# Substitutions in a minibinder against a bacterial DUF4143 domain-containing protein

The target was a bacterial DUF4143 domain-containing protein.

Target sequence: MFAALQQRNVQYWRDKSGHEVDFIIKPRGGNPVAIECKWSSQAFEPAGIQAFRRRYPEGKNYVVCSDVERKYEKAYGVLQVDFTGLRELIRELLPKQH

Starting binder sequence: SEAERREARRGLYVVPRLKREVRRAAKAAERAEGLEDSDEEFFEPREVVRDFYRDFLRSDGPRNSLAAAFMRILLGLQ

In silico complex, binder last:
């Protein structure tokens, strides 16, 4: 649980079982965004994000990869994960101006 | 284009390096605090990311604007 709603710092998360998520970003007034970084989309294992979302069910999940030119979604049970390149991820995370 | 692909690849090389530094710092912090009484731990790597970003700007920043932009988002700088 993020106790300080005004805090916008990035976080790293893990549990006792060794599940981890590389980067968690909580926008002000929004749900936490989970980001994993992998060179290849095929190397991604969903267990870390799955464990995080059991505790914090709402929010977007991203895997940023070098081999993804167009963002696509994949489901791991109820978990929806967006596989994306770095450029598209940045566009998704920036506040909309117009 | 080839230049755009090269920039994207360099950005992805930078991000895994940052990830490793954050994980190292988190493990060091865990040694001081422990997880024995808690099912989870959050680590705030802001200082690690800021230091990494500062060094990155001195070396590769001008040539890899995507990695720089990602680090600015992580730091909440826009």
């Amino acid at each position: 649980m993020f106790a300080a709603l005004q805090q916008r710092n990035v976080q790293y998360w893990r549990d006792k079982s060794g599940h981890e998520v590389d980067f968690i970003i909580k926008p002000r007034g929004g749900n936490p965004v989970a980001i994993e970084c992998k060179w290849s989309s095929q190397a991604f294992e969903p267990a870390g994000i799955q464990a995080f979302r059991r505790r914090y069910p709402e929010g977007k999940n991203y895997v940023v990869c070098s081999d993804v030119e167009r963002k696509y979604e994949k489901a791991y049970g109820v978990l929806q994960v967006d596989f994306t390149g770095l450029r598209e991820l940045i566009r998704e995370l920036l506040p909309k101006q117009h | 284009s080839e230049a755009e692909r090269r920039e994207a690849r360099r950005g992805l090389y930078v991000v895994p390096r940052l990830k490793r530094e954050v994980r190292r710092a988190a493990k060091a912090a865990e040694r001081a605090e422990g997880l024995e009484d808690s099912d989870e731990e959050f680590f705030e790597p802001r200082e690690v990311v800021r230091d990494f970003y500062r060094d990155f700007l001195r070396s590769d920043g001008p040539r890899n604007s995507l990695a720089a932009a990602f680090m600015r988002i992580l730091l909440g700088l826009q």

Every structure and outcome described here was computed, not measured in an experiment.

1. E41V was predicted to bind more tightly than the starting binder. Position 41 lay in the binder's strand and formed a backbone hydrogen bond with target R14. Valine kept that bond and also packed against R14. A β-branched side chain suits a strand and can cover the nonpolar stem of an arginine, which may explain the gain. This mutant became the template, the best design so far and the base for further substitutions.

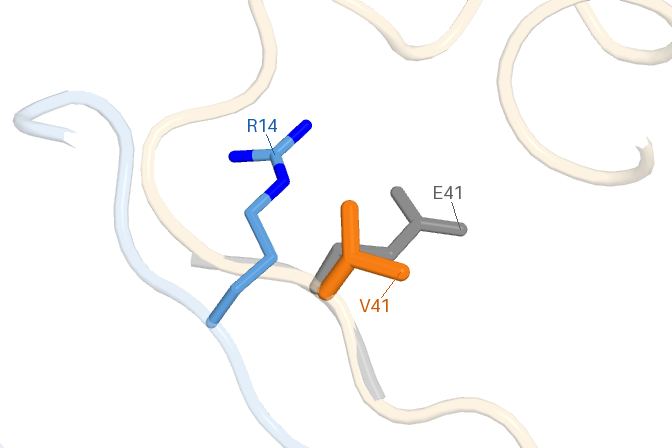
E41V beside target R14, with the old side chain in gray, the new one in orange and the target in blue. Each close-up shows one of several predicted models, with close polar atoms joined by dashes; the text counts only contacts that most of the models share.

2. Y13R/P45A was predicted to be advantageous. In the binder's first helix, R13 rested against target W39 as the tyrosine had. In the second helix, A45 gave up contact with target Q11 but gained a backbone hydrogen bond with target V10. Alanine has the amide hydrogen that proline lacks, a plausible source of the benefit, although neither substitution was tested alone. Both were carried into the template.

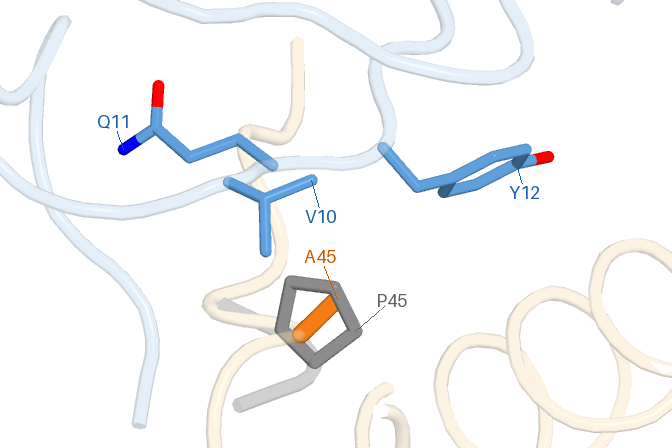
P45A with target V10, Q11 and Y12.

3. E44D left predicted binding about the same and was not kept. The shorter side chain at this strand position lost a hydrogen bond to target Q11 and packing against target M1, Q6 and Q11, leaving only the backbone bond with M1. Those side-chain contacts apparently contributed little.

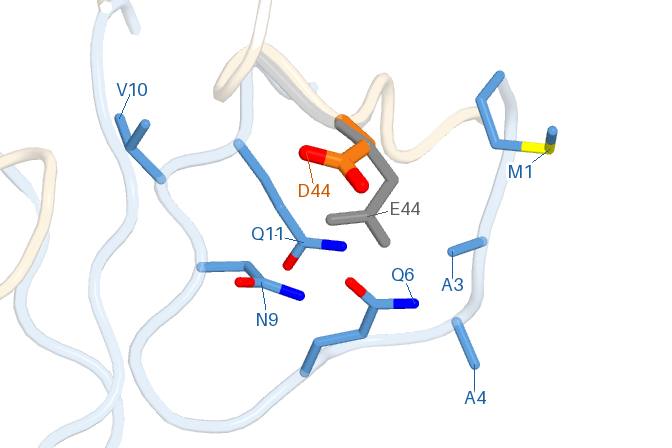
E44D with target residues including M1, Q6 and Q11.

4. G11I/K19R was predicted to be tolerated, without improving on the template. In the first helix, I11 packed against target L86, which glycine had only grazed. Binder R19 retained the salt bridge to target D22 and stayed near the like charge of target K38, but lost lysine's hydrogen bond to the backbone of target C37. The two effects may have cancelled, or both may have been small.

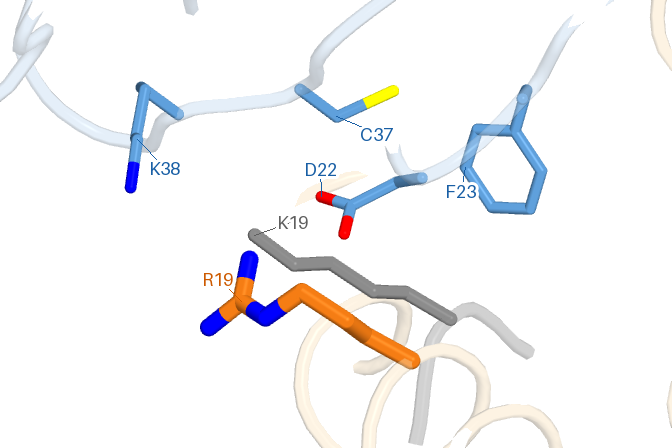
K19R with target D22, F23, C37 and K38.

5. E30I/R46L was predicted to bind far more weakly and was discarded. In the template, E30 of the first helix formed a salt bridge with target R14 and touched target F2, whereas R46 of the second helix only brushed target N9 and V10. The mutant could not be placed reliably on the target, so its contacts were unknown. Loss of the salt bridge seemed the likelier cause, though the pair did not isolate it.

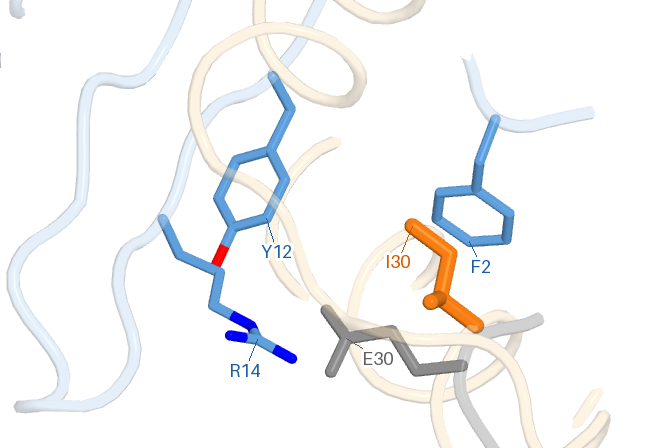
E30I, drawn on the template's pose, with target F2, Y12 and R14.

6. E30A/F42I was predicted to be severely damaging, and the template stood. Alanine removed the charge that had paired with target R14. Isoleucine replaced a ring on the binder's strand that had lain against target A4, L5, Q11, W13, F52 and Y56. No dependable bound structure emerged, and from this mutant alone either loss could have been responsible.

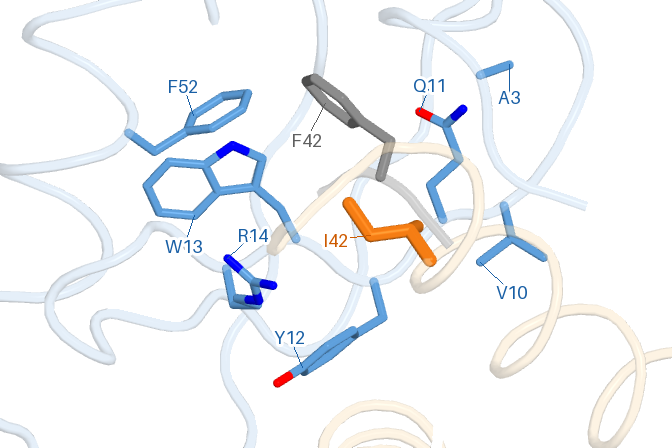
F42I, drawn on the template's pose, with target residues including Q11, W13 and F52.

7. F42I alone made no appreciable difference to predicted binding and was not adopted. Isoleucine still reached target Q11 and W13, although the ring's other contacts, including target F52 and Y56, were gone. This pointed to E30A, by itself or in combination, as the cause of the preceding collapse, and strengthened the case for an acid opposite target R14.

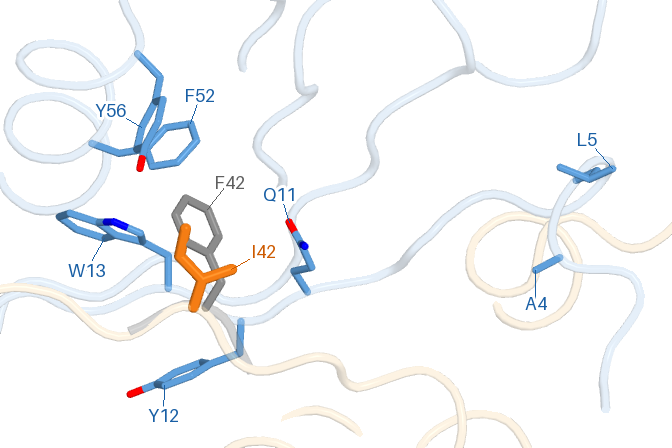
F42I with target residues including Q11, W13, F52 and Y56.

8. A45S was predicted to be neutral, so the template kept alanine. Serine preserved the backbone bond with target V10 and added a side-chain hydrogen bond to the same residue's backbone. A hydroxyl must give up water to make such a bond, which may be why it brought no net gain.

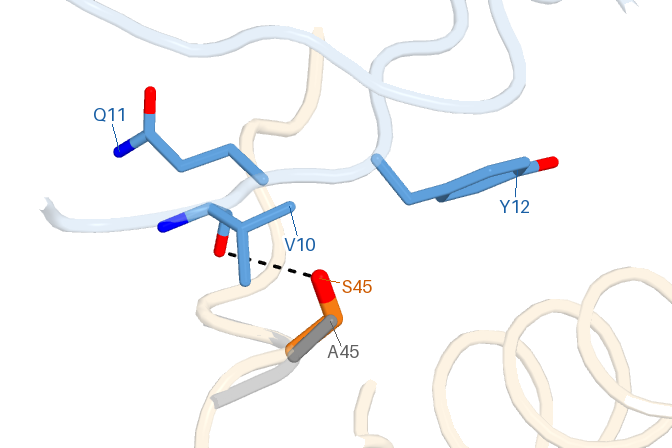
A45S with target V10, Q11 and Y12.

9. For L18D/R46K, far weaker binding was predicted, and neither substitution was retained. L18 in the binder's first helix had packed against target F23, while binder R46 had scarcely reached the target. The mutant's placement was too uncertain to show new contacts. Since lysine conserved the charge at 46, the more probable cause was a short, charged aspartate facing a hydrophobic ring.

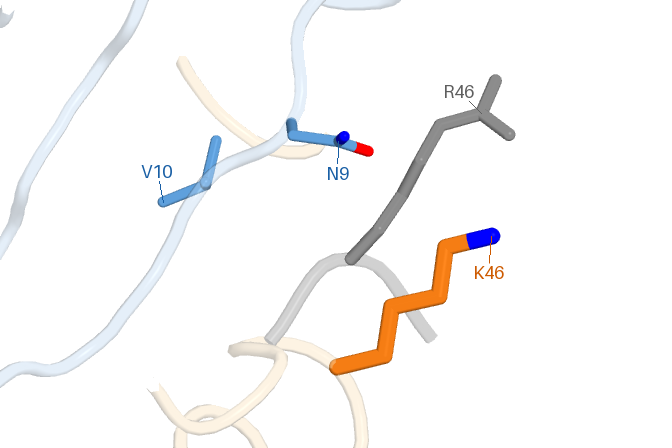
R46K with target N9 and V10.

10. A29R was predicted to be tolerated but did not displace the template. Alanine in the first helix had touched target F2, whereas arginine found no stable partner. Binder E30, E33 and L35 also lost contact with F2, suggesting that this end of the target mattered little.

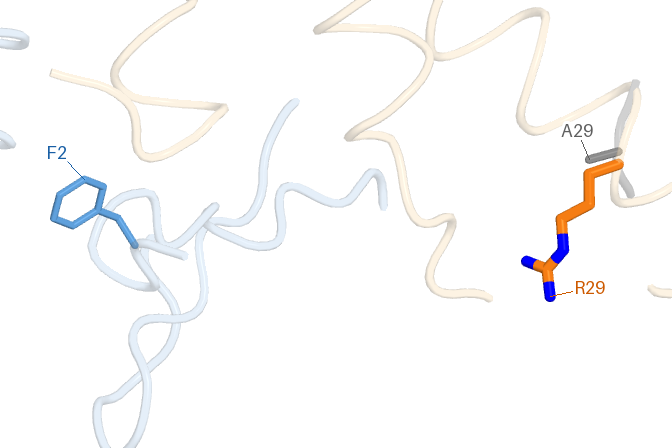
A29R beside target F2.

11. With V41I, predicted binding was essentially unchanged, and valine stayed. Isoleucine made the same backbone bond with target R14 and the same packing against target F2 and R14. Either β-branched residue seemed to serve the strand, and the extra carbon added nothing evident.

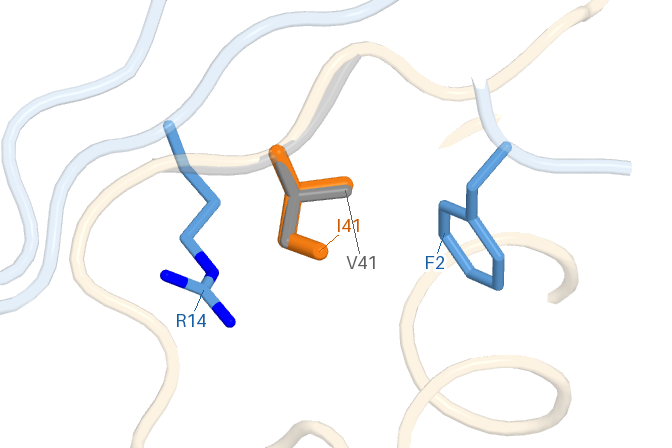
V41I with target F2 and R14.

12. P16L was predicted to bind more tightly and became the new template. Proline in the first helix had made no lasting contact, whereas leucine packed against target C37, K38 and W39. Nearby, binder V15 gained contact with target L86, and binder K19 with target F23. Leucine probably helped by covering unused surface, and perhaps also by restoring the helical hydrogen bonding that proline interrupts.

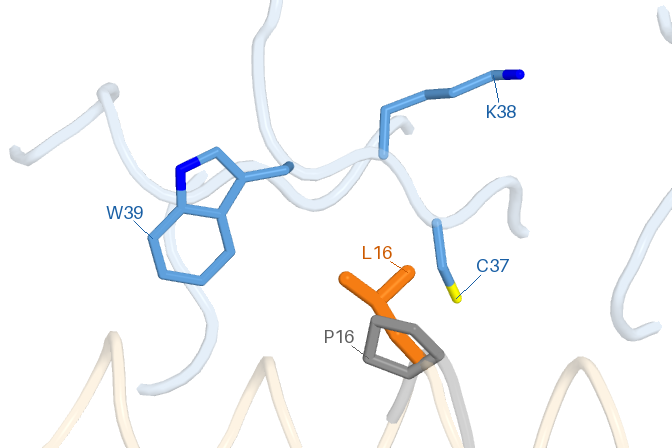
P16L with target C37, K38 and W39.

13. L74I was predicted to bind about as well as the new template and was set aside. From the binder's third helix, both isomers packed against target V10, F23 and I25. This hydrophobic patch appeared to accept different branching in an aliphatic side chain of the same size.

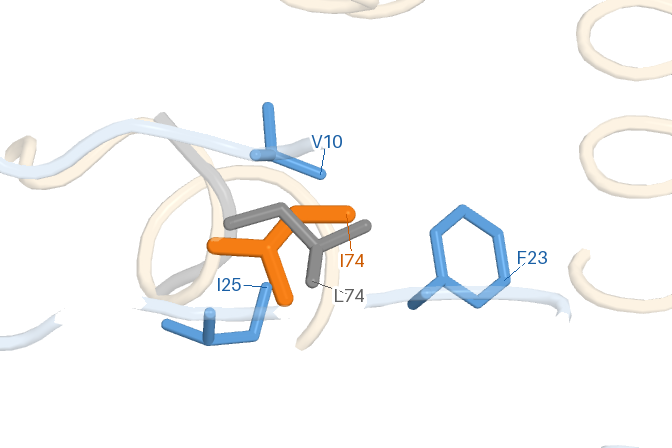
L74I with target V10, F23 and I25.

14. F42L/E44R was neutral in the prediction and was not carried forward. On the binder's strand, L42 kept target Q11 and W13 but exchanged target F52 and Y56 for A4, L5 and a backbone bond with A3. Binder R44 lost the hydrogen bond to target Q11 and instead met target M1, A3 and N9. Contacts thus shifted toward the target's N-terminus without net benefit.

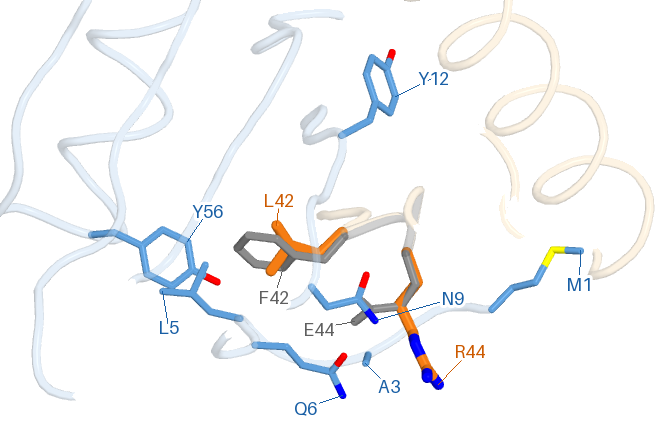
F42L/E44R with target residues including M1, A3, L5, N9 and Y56.

15. R46M was predicted to be tolerated, leaving the template as it was. Methionine traded a hydrogen bond to target Q7 for packing against target V10. The positive charge at binder position 46 therefore seemed dispensable, which supported, without proving, the view that the earlier large losses arose at binder positions 18 and 30.

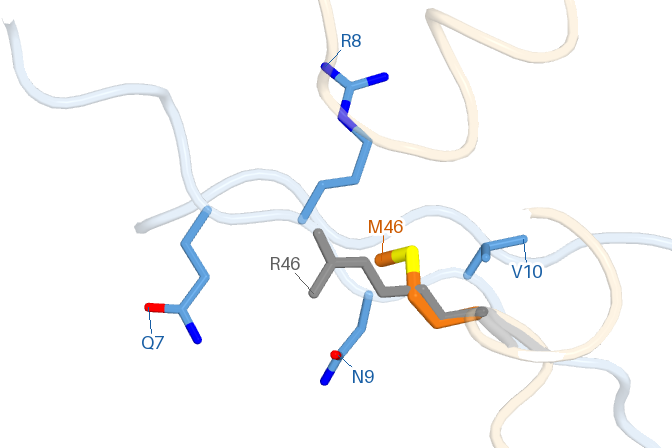
R46M with target Q7, R8, N9 and V10.

16. L74Y was predicted to bind more weakly, so leucine remained. Tyrosine still touched target V10, F23 and I25 and even added a hydrogen bond to the backbone of target Q11. However, binder L16 lost target K38, binder F70 lost target I35, and binder V15 exchanged target C37 for F23. The bulkier, more polar ring may have unsettled the packing of both helices.

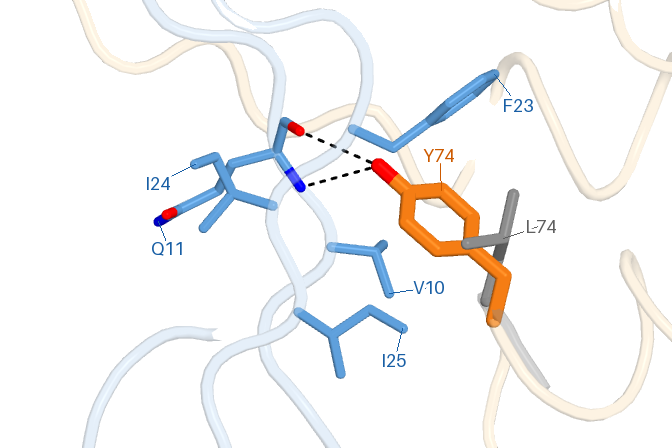
L74Y with target V10, Q11, F23, I24 and I25.

17. S38D had no clear effect on predicted binding and was not kept. This binder loop residue bonded to target R14 through its backbone both before and after. The added carboxylate formed no salt bridge, consistent with a contact that depended little on the side chain.

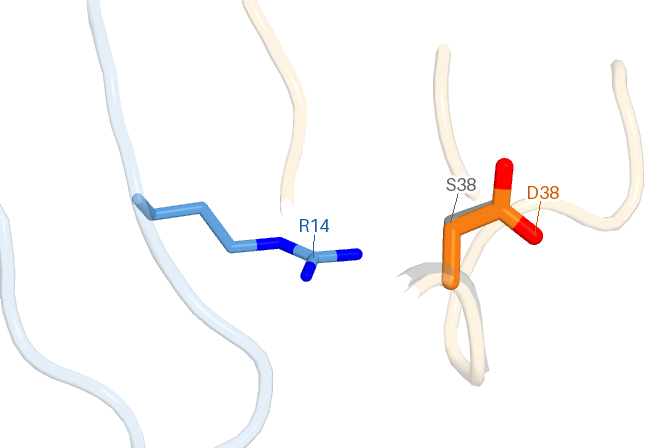
S38D beside target R14.

The best design overall was mutant 12, which carried Y13R/P16L/E41V/P45A. It was predicted to bind far more tightly than the starting binder, and its interface was modelled with confidence.

Final binder sequence: SEAERREARRGLRVVLRLKREVRRAAKAAERAEGLEDSDEVFFEAREVVRDFYRDFLRSDGPRNSLAAAFMRILLGLQ

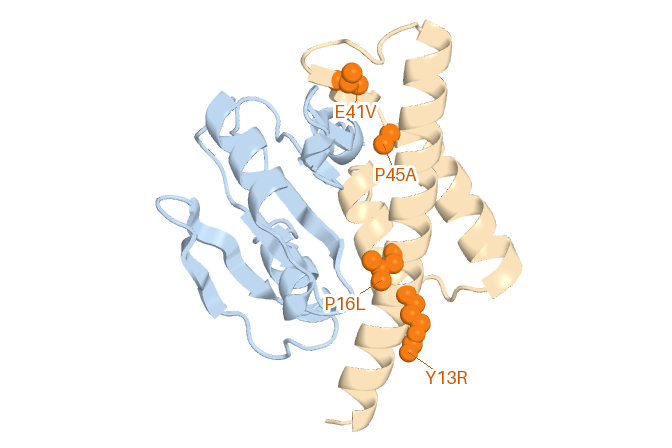
The whole final complex, with the target in pale blue, the binder in pale orange and the side chains that differ from the start as orange spheres.

The predictions favored a binder that paired its backbone with the target from V10 to K16, through binder positions 39, 41, 43 and 45. Valine or isoleucine suited position 41, and alanine or serine at 45 supplied a backbone hydrogen bond that proline had not. Position 42 accepted aromatic or aliphatic side chains against target W13.

In the binder's first helix, the predictions favored leucine at 16 against target C37 to W39. Judging from double mutants, they also favored a hydrophobic residue at 18 against target F23 and an acid at 30 opposite target R14. In the third helix, leucine or isoleucine fitted position 74. Binder L12, L66, F70 and I73 covered further hydrophobic surface, and binder D39 and E40 paired with target R55, but none of these was varied.

Binder positions 29, 38, 44 and 46 tolerated change without predicted gain. The changes to avoid appeared to be proline at 16 and possibly 45, an acid at 18, loss of the acid at 30, and a ring as large as tyrosine at 74.